# Reshaping a nanobody against ribosomal protein bS16

The target was bS16, a protein of the small ribosomal subunit, from Stenotrophomonas maltophilia.

Target sequence: MVKIRLTRGGAKKRPFYHIIVTDVRSARDGRNIERVGFYNPVAQGGEKRIELDLARVDHWVKNGAQPTEKVRNLIKEATKSQAAAA

Starting nanobody (VHH): QVQLQESGGGLVQAGGSLRLSCTTSGRTSSLHLHSWFRQAPGEEREFVGAIDSIVDKTYYADSVKGRFTISRDNAKNTFYLQMNSLKTEDTAVYYCAASRSFLYVRGEEKYDYWGQGTQVTVSS

Predicted structure:
């Protein structure tokens, strides 16, 4: 089963999330297949809050990957801010 | 593997209403876009509207915005096109379509599955 989910990165003082395609059937946290973007909930000044490669997300969704609810919300946000026309 | 079937087409007077249905069957869990296209005689097939289940958004062509509404009933695997305030220009064969993609809403070439079409005729 392939999912698109957040993994926490960054420093202890500054939460930062990578948006990762993973195979969750592994006995551990699954295998990271591809990083498709990031989410910075504490973005300030000129820092980007969200960036998603929507074409890569679409590729994985077409191939059965399931975004988590949090990632679906980020996809909604990114499509409003990044897409010119569909 | 995926089958789409339109129903509800017919003859209706201008100013009237009609509801089209599209029932999906087969492996439907991977379908994220459902759309309606239409084709008048001698014209290219044109986008009418779509519903996107990944981003929870509906889309409409400018020519039908405010008059047509797309909805779905997941329990019945059915999508609807409610057409109100119909005009003679709305006369066409209406097709439902579905895609595993969520991103390329308006491009007919990106839709994987198509129904056979249903005729809608709007008389003056």
């Amino acid at each position: 089963m392939v999912k698109i989910r957040l993994t926490r990165g960054g420093a202890k003082k500054r939460p930062f999330y990578h948006i990762i395609v993973t195979d969750v059937r592994s006995a551990r946290d699954g295998r990271n297949i591809e990083r498709v973007g990031f989410y910075n909930p504490v973005a300030q000044g000129g820092e980007k809050r969200i960036e998603l490669d929507l074409a890569r997300v679409d590729h994985w969704v077409k191939n059965g990957a399931q975004p988590t609810e949090k990632v679906r919300n980020l996809i909604k946000e990114a499509t409003k801010s990044q897409a010119a026309a569909a | 593997q995926v089958q789409l079937q339109e129903s509800g087409g017919g003859l209706v007077q201008a100013g009237g209403s009609l509801r089209l249905s599209c029932t999906t069957s087969g492996r439907t869990s991977s379908l994220h876009l459902h759309s309606w296209f239409r084709q008048a005689p001698g014209e290219e097939r044109e986008f009418v509207g779509a519903i996107d289940s990944i981003v929870d958004k509906t889309y409409y062509a400018d020519s039908v915005k405010g008059r047509f509404t797309i909805s779905r009933d997941n329990a019945k695997n059915t999508f609807y096109l409610q057409m109100n305030s119909l005009k003679t220009e709305d006369t066409a064969v209406y097709y439902c379509a579905a895609s595993r993609s969520f991103l390329y809403v308006r491009g007919e070439e990106k839709y994987d599955y198509w129904g056979q079409g249903t005729q809608v005729t709007v008389s003056s």

Residues are numbered sequentially along each chain, not by an antibody scheme. Every structure and outcome here was predicted by computer, and none was measured in an experiment.

The site lay mainly on two helical stretches of the target. The binder's CDR3 loop covered the first. F102 rested against target V57, D58 and V61 and reached across to I75, while L103 lay against target L54 and D58. Both backbones hydrogen-bonded to target D58, as did binder S101. R100 and S101 leaned on target K62, with R100 also bonding to its backbone, and H32 of CDR1 touched target V61.

CDR2 met the second, positively charged stretch. The backbone of S53 hydrogen-bonded to target R72, I54 touched target I75, and V55 and D56 sat against target K76, with D56 forming a salt bridge.

Each mutant was made from, and compared with, the best design so far, called the reference. All replacements were in the binder.

## 1. V55Y + L103R + V105N

V55Y + L103R + V105N scored far below the starting design, and no reliable bound structure emerged. Tyrosine added bulk beside target K76, arginine put a charge where leucine had covered hydrophobic target L54, and V105 had no stable contact to lose. Either of the first two could have been the problem.

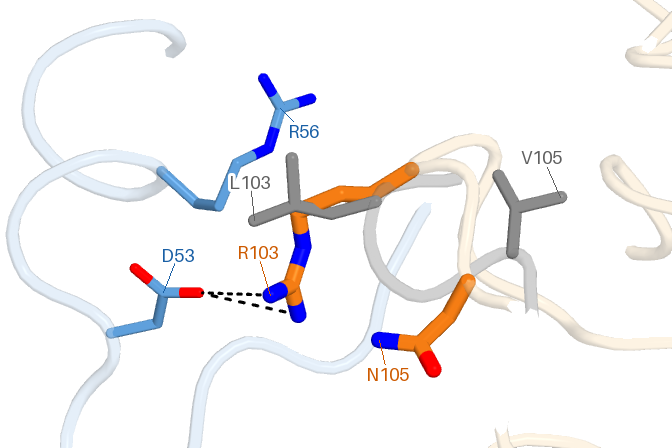
L103R and V105N near target D53 and R56, with the old binder laid onto the new pose, old side chains in gray, new ones in orange and target residues in blue. Dashes in these pictures mark polar contacts in a single prediction; the discussion ignores those that don't recur across predictions.

## 2. V55I + D56E + K57E

Predicted binding was reduced by V55I + D56E + K57E. The larger I55 kept target K76 and added I75 and T79. The salt bridge from position 56 moved to target R72, while E57 paired with target K76 and K80. Binder I54 shifted from target I75 to V61. These mostly favorable-looking contacts did not explain the decline.

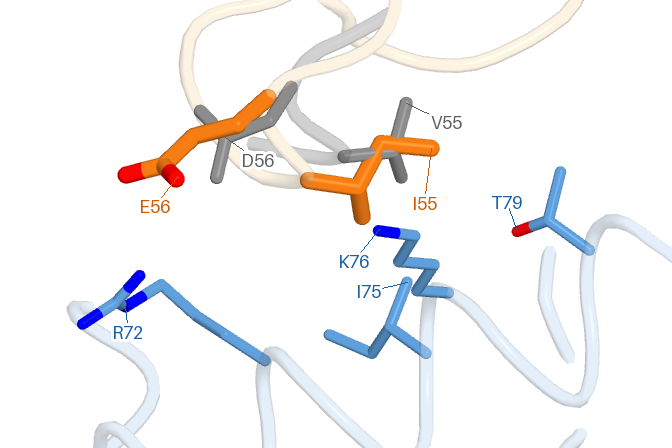
V55I and D56E with target R72, I75, K76 and T79.

## 3. R100E + L103Y + Y104H

R100E + L103Y + Y104H made a far poorer predicted binder, with an uncertain position on the target. Glutamate might seem a natural partner for target K62, but arginine had bonded to that residue's backbone, which glutamate is poorly equipped to do. Tyrosine may also have fitted badly against target L54. The original Y104 had only grazed target A55 and D58.

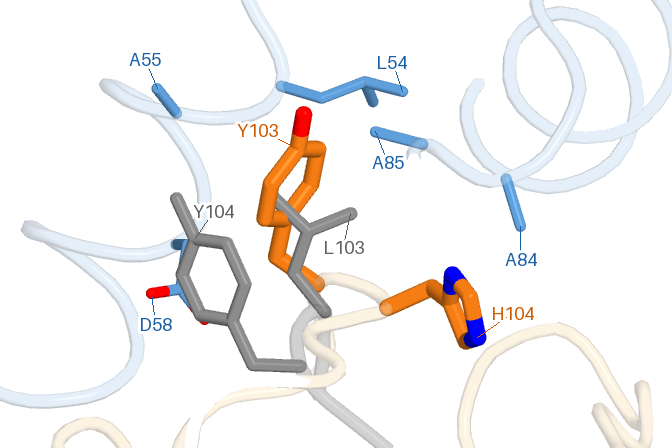
L103Y and Y104H with target L54, A55, D58, A84 and A85.

## 4. I54L + D56G + F102Y

With I54L + D56G + F102Y, predicted binding was sharply reduced, and the complex could not be modelled with confidence. Leucine reshaped the side chain facing target I75, and glycine removed the acid paired with target K76. Tyrosine added a hydroxyl to a ring in largely hydrophobic surroundings, where burying it may have been costly.

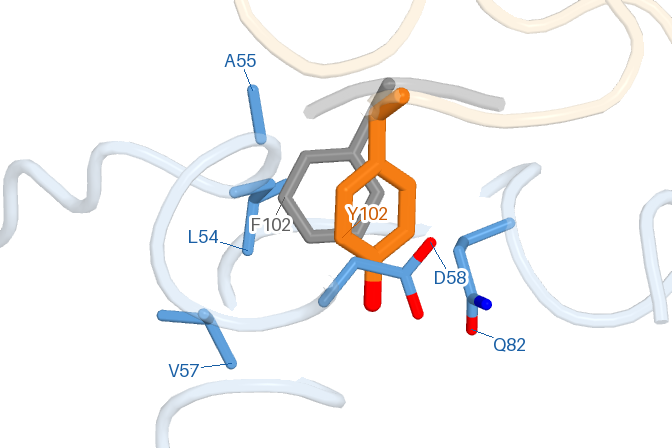
F102Y near target L54, A55, V57, D58 and Q82, with the old binder laid onto the new pose.

## 5. S53Q + R100M + F102L

The S53Q + R100M + F102L mutant scored far below the reference and had no dependable placement. Methionine could not repeat arginine's hydrogen bond to target K62, and leucine offered less surface for spanning target V57 to I75. S53 had bonded to target R72 through its backbone, so the effect of glutamine was harder to judge.

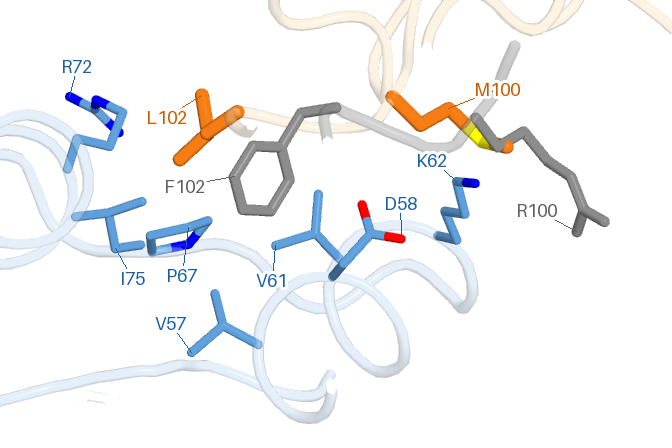
F102L and R100M with target V57, D58, V61, K62, P67, R72 and I75.

## 6. V55Q + D56Q + R100Q

V55Q + D56Q + R100Q greatly reduced predicted binding, leaving no trustworthy model of the interface. Neutral, polar glutamine replaced both the hydrophobic and the acidic partner of target K76, along with the arginine at target K62. Disturbing both loops together may have been too much.

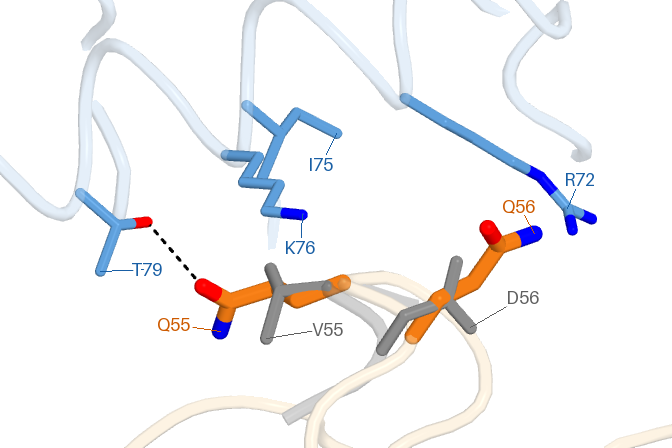
V55Q and D56Q with target R72, I75, K76 and T79.

## 7. R100E + F102N + R106P

R100E + F102N + R106P was a much poorer predicted binder, and its docking was unresolved. It gave up the arginine at target K62 and swapped the ring on target V57, V61 and I75 for a small amide, probably a serious loss. R106 had only brushed target A86, though proline could have bent the loop.

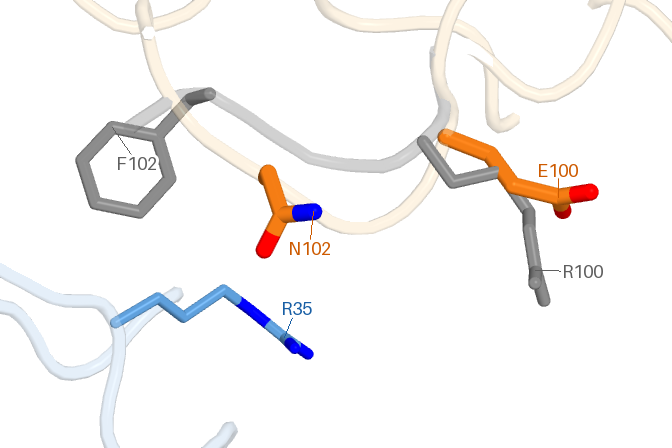
F102N and R100E near target R35, with the old binder laid onto the new pose.

## 8. D52N + I54L + V55I

D52N + I54L + V55I improved predicted binding and became the new reference. Where I54 had touched target I75, binder L54 lay against target R72 and made a backbone hydrogen bond to it. I55 extended from target K76 to I75 and T79, while position 52 still had no stable contact. Binder Y104 settled onto target D58, and D56 left target K76, pairing with R72 instead.

The two aliphatic residues plausibly covered the helix better together. Each had also appeared in a poorer mutant, so neither could be credited alone.

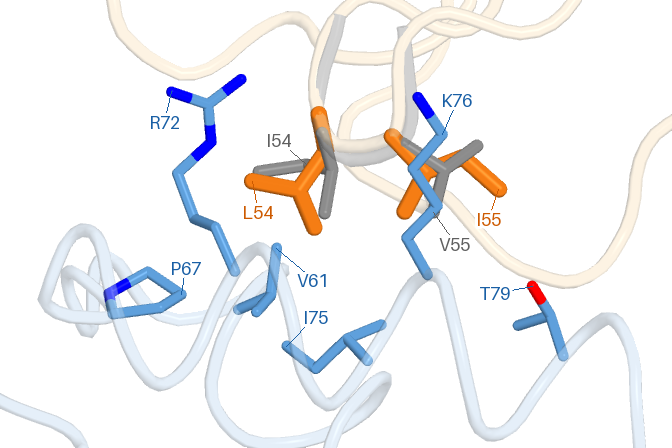
I54L and V55I with target V61, P67, R72, I75, K76 and T79.

## 9. D56T + R100V + S101Y

D56T + R100V + S101Y scored far below the new reference, without a convincing bound arrangement. Threonine lacked the charge for the salt bridge to target R72, and valine could not bond to the target K62 backbone as arginine had. Tyrosine was probably too large for the spot where serine bonded to target D58.

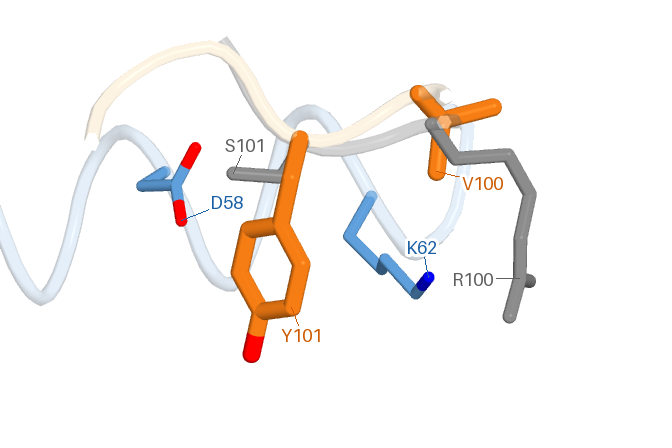
S101Y and R100V with target D58 and K62.

## 10. F102W + L103R + Y104W

Predicted binding was heavily reduced by F102W + L103R + Y104W, and the binder could not be reliably placed. All three original residues had pressed against target D58. Larger rings may have crowded the backbone hydrogen bonds there, and any attraction between arginine and that aspartate evidently failed to compensate.

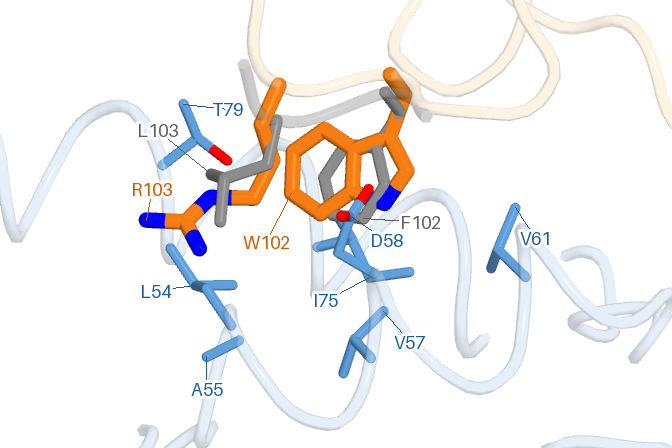
F102W and L103R with target L54, A55, V57, D58, V61, I75 and T79.

## 11. S30N + D56E + K57E

S30N + D56E + K57E scored slightly above the reference and was carried forward. K57 had lacked a steady partner, whereas E57 lay along target K76 and formed salt bridges with K76 and K80. Position 56 lost its bridge to target R72 and only skimmed K76, and N30 just reached target G64.

Turning a positive charge negative beside these lysines may have narrowly outweighed the lost bridge. Mutant 2 had the same glutamates and scored below its reference, which suggests that their value depended on the rest of the binder.

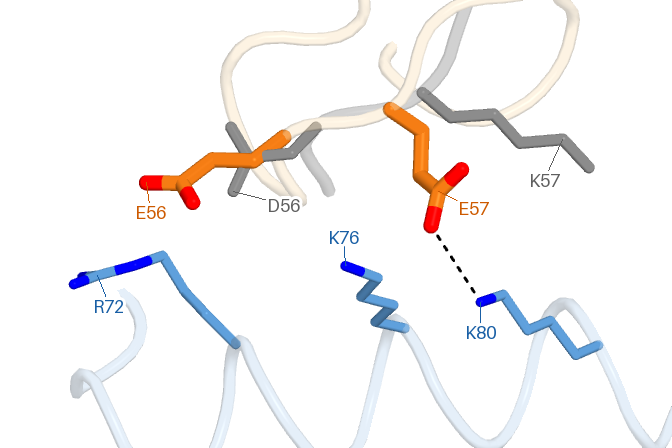
K57E and D56E with target R72, K76 and K80.

## 12. S53T + L54G + E57I

S53T + L54G + E57I gave a far poorer predicted binder with no well-defined complex. In the reference, binder L54 rested on target V61, P67 and R72, and glycine removed that side chain. Isoleucine could not form the salt bridges to target K76 and K80. These losses seemed likelier causes than the change at S53, which by then had no persistent contact.

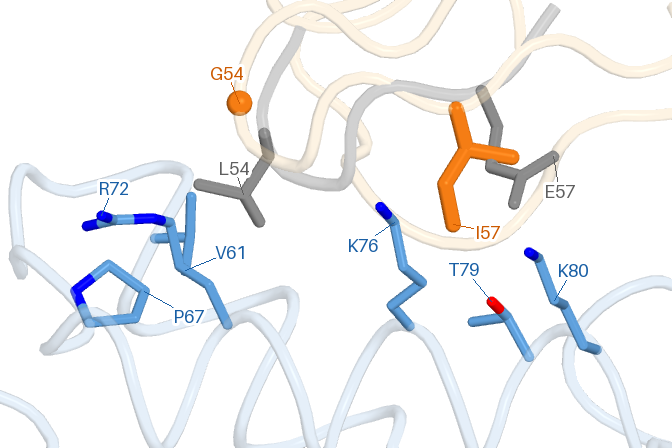
E57I and L54G with target V61, P67, R72, K76, T79 and K80.

## 13. L54F + E109D + K110E

L54F + E109D + K110E left predicted binding essentially unchanged, and the reference was kept. F54 retained leucine's partners and added target I75, E110 gained a salt bridge to target K62, and position 109 stayed out of contact.

Elsewhere, binder H32 lost target V61, and I55 traded target I75 for a backbone hydrogen bond to K80. Binder E56 bridged to target K76, while E57 shifted its close contact from target K76 to K80. The gains and losses apparently cancelled.

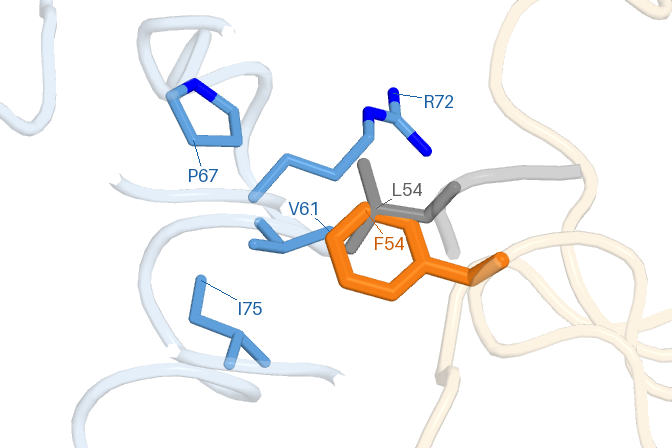
L54F with target V61, P67, R72 and I75.

## 14. T58D + R106Y + G107P

T58D + R106Y + G107P was a slightly better predicted binder and took over as the reference. None of these positions held a stable contact before or after, so contacts did not explain the gain. Proline may have stiffened CDR3, or the more negative charge may have suited this basic target.

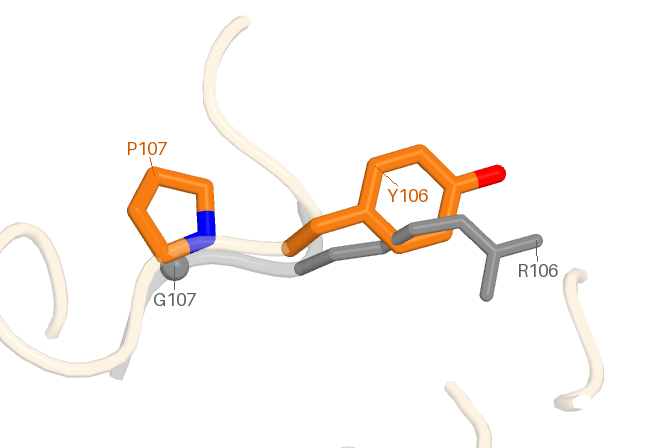
R106Y and G107P, with no target residue close enough to be drawn.

## 15. H32M + E56N + F102I

H32M + E56N + F102I scored far below the reference. M32 still touched target V61, and N56 grazed target K76 as before. I102 kept its contact and backbone bond with target D58 but lost V57, V61 and I75.

Binder L54 also lost target V61, E57 its bridge to target K80, and R100 its bond to target K62, although Y104 picked up target A85. The pattern suggested that the phenyl ring had helped seat both loops.

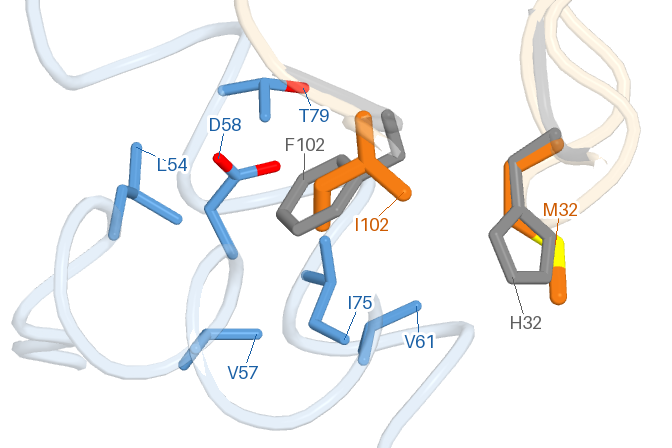
F102I and H32M with target L54, V57, D58, V61, I75 and T79.

## The best design

Mutant 14 was the best overall and a far better predicted binder than the start, with a confidently modelled interface. It carried S30N + D52N + I54L + V55I + D56E + K57E + T58D + R106Y + G107P.

Final sequence: QVQLQESGGGLVQAGGSLRLSCTTSGRTSNLHLHSWFRQAPGEEREFVGAINSLIEEDYYADSVKGRFTISRDNAKNTFYLQMNSLKTEDTAVYYCAASRSFLYVYPEEKYDYWGQGTQVTVSS

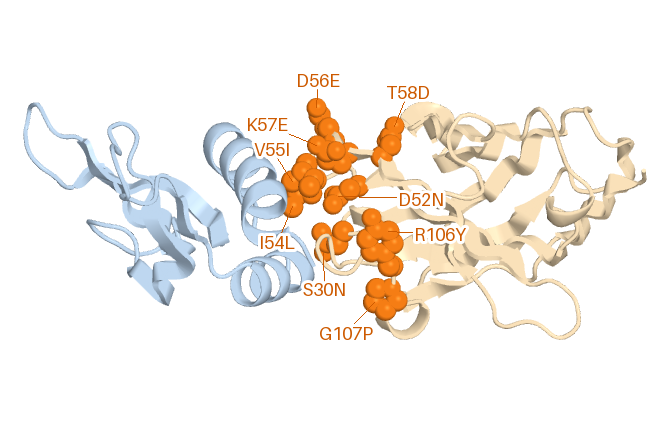
The whole final complex, with the target in pale blue, the binder in pale orange and side chains that differ from the start as orange spheres.

## What this target wants from a binder

Replacements always came in groups, so these preferences are inferences.

In CDR3, the predictions favored keeping R100 through Y104. That meant phenylalanine at 102 across target V57, V61 and I75, leucine at 103 on target L54, and arginine at 100 bonding to the target K62 backbone despite their like charges. A small serine at 101 and the adjoining backbone held target D58, with Y104 alongside. From CDR1, H32 added cover on target V61.

In CDR2, they favored sizeable hydrophobic residues: leucine at 54 against target V61, P67 and R72, where phenylalanine also seemed tolerated, and isoleucine at 55 against target I75 and K76. With those in place, glutamate at 57 suited target K76 and K80.

The predictions argued against stripping away those CDR2 side chains, and most consistently against altering the CDR3 core. Every mutant that replaced binder R100, F102 or L103 was a far poorer predicted binder, even when the new side chain resembled the old.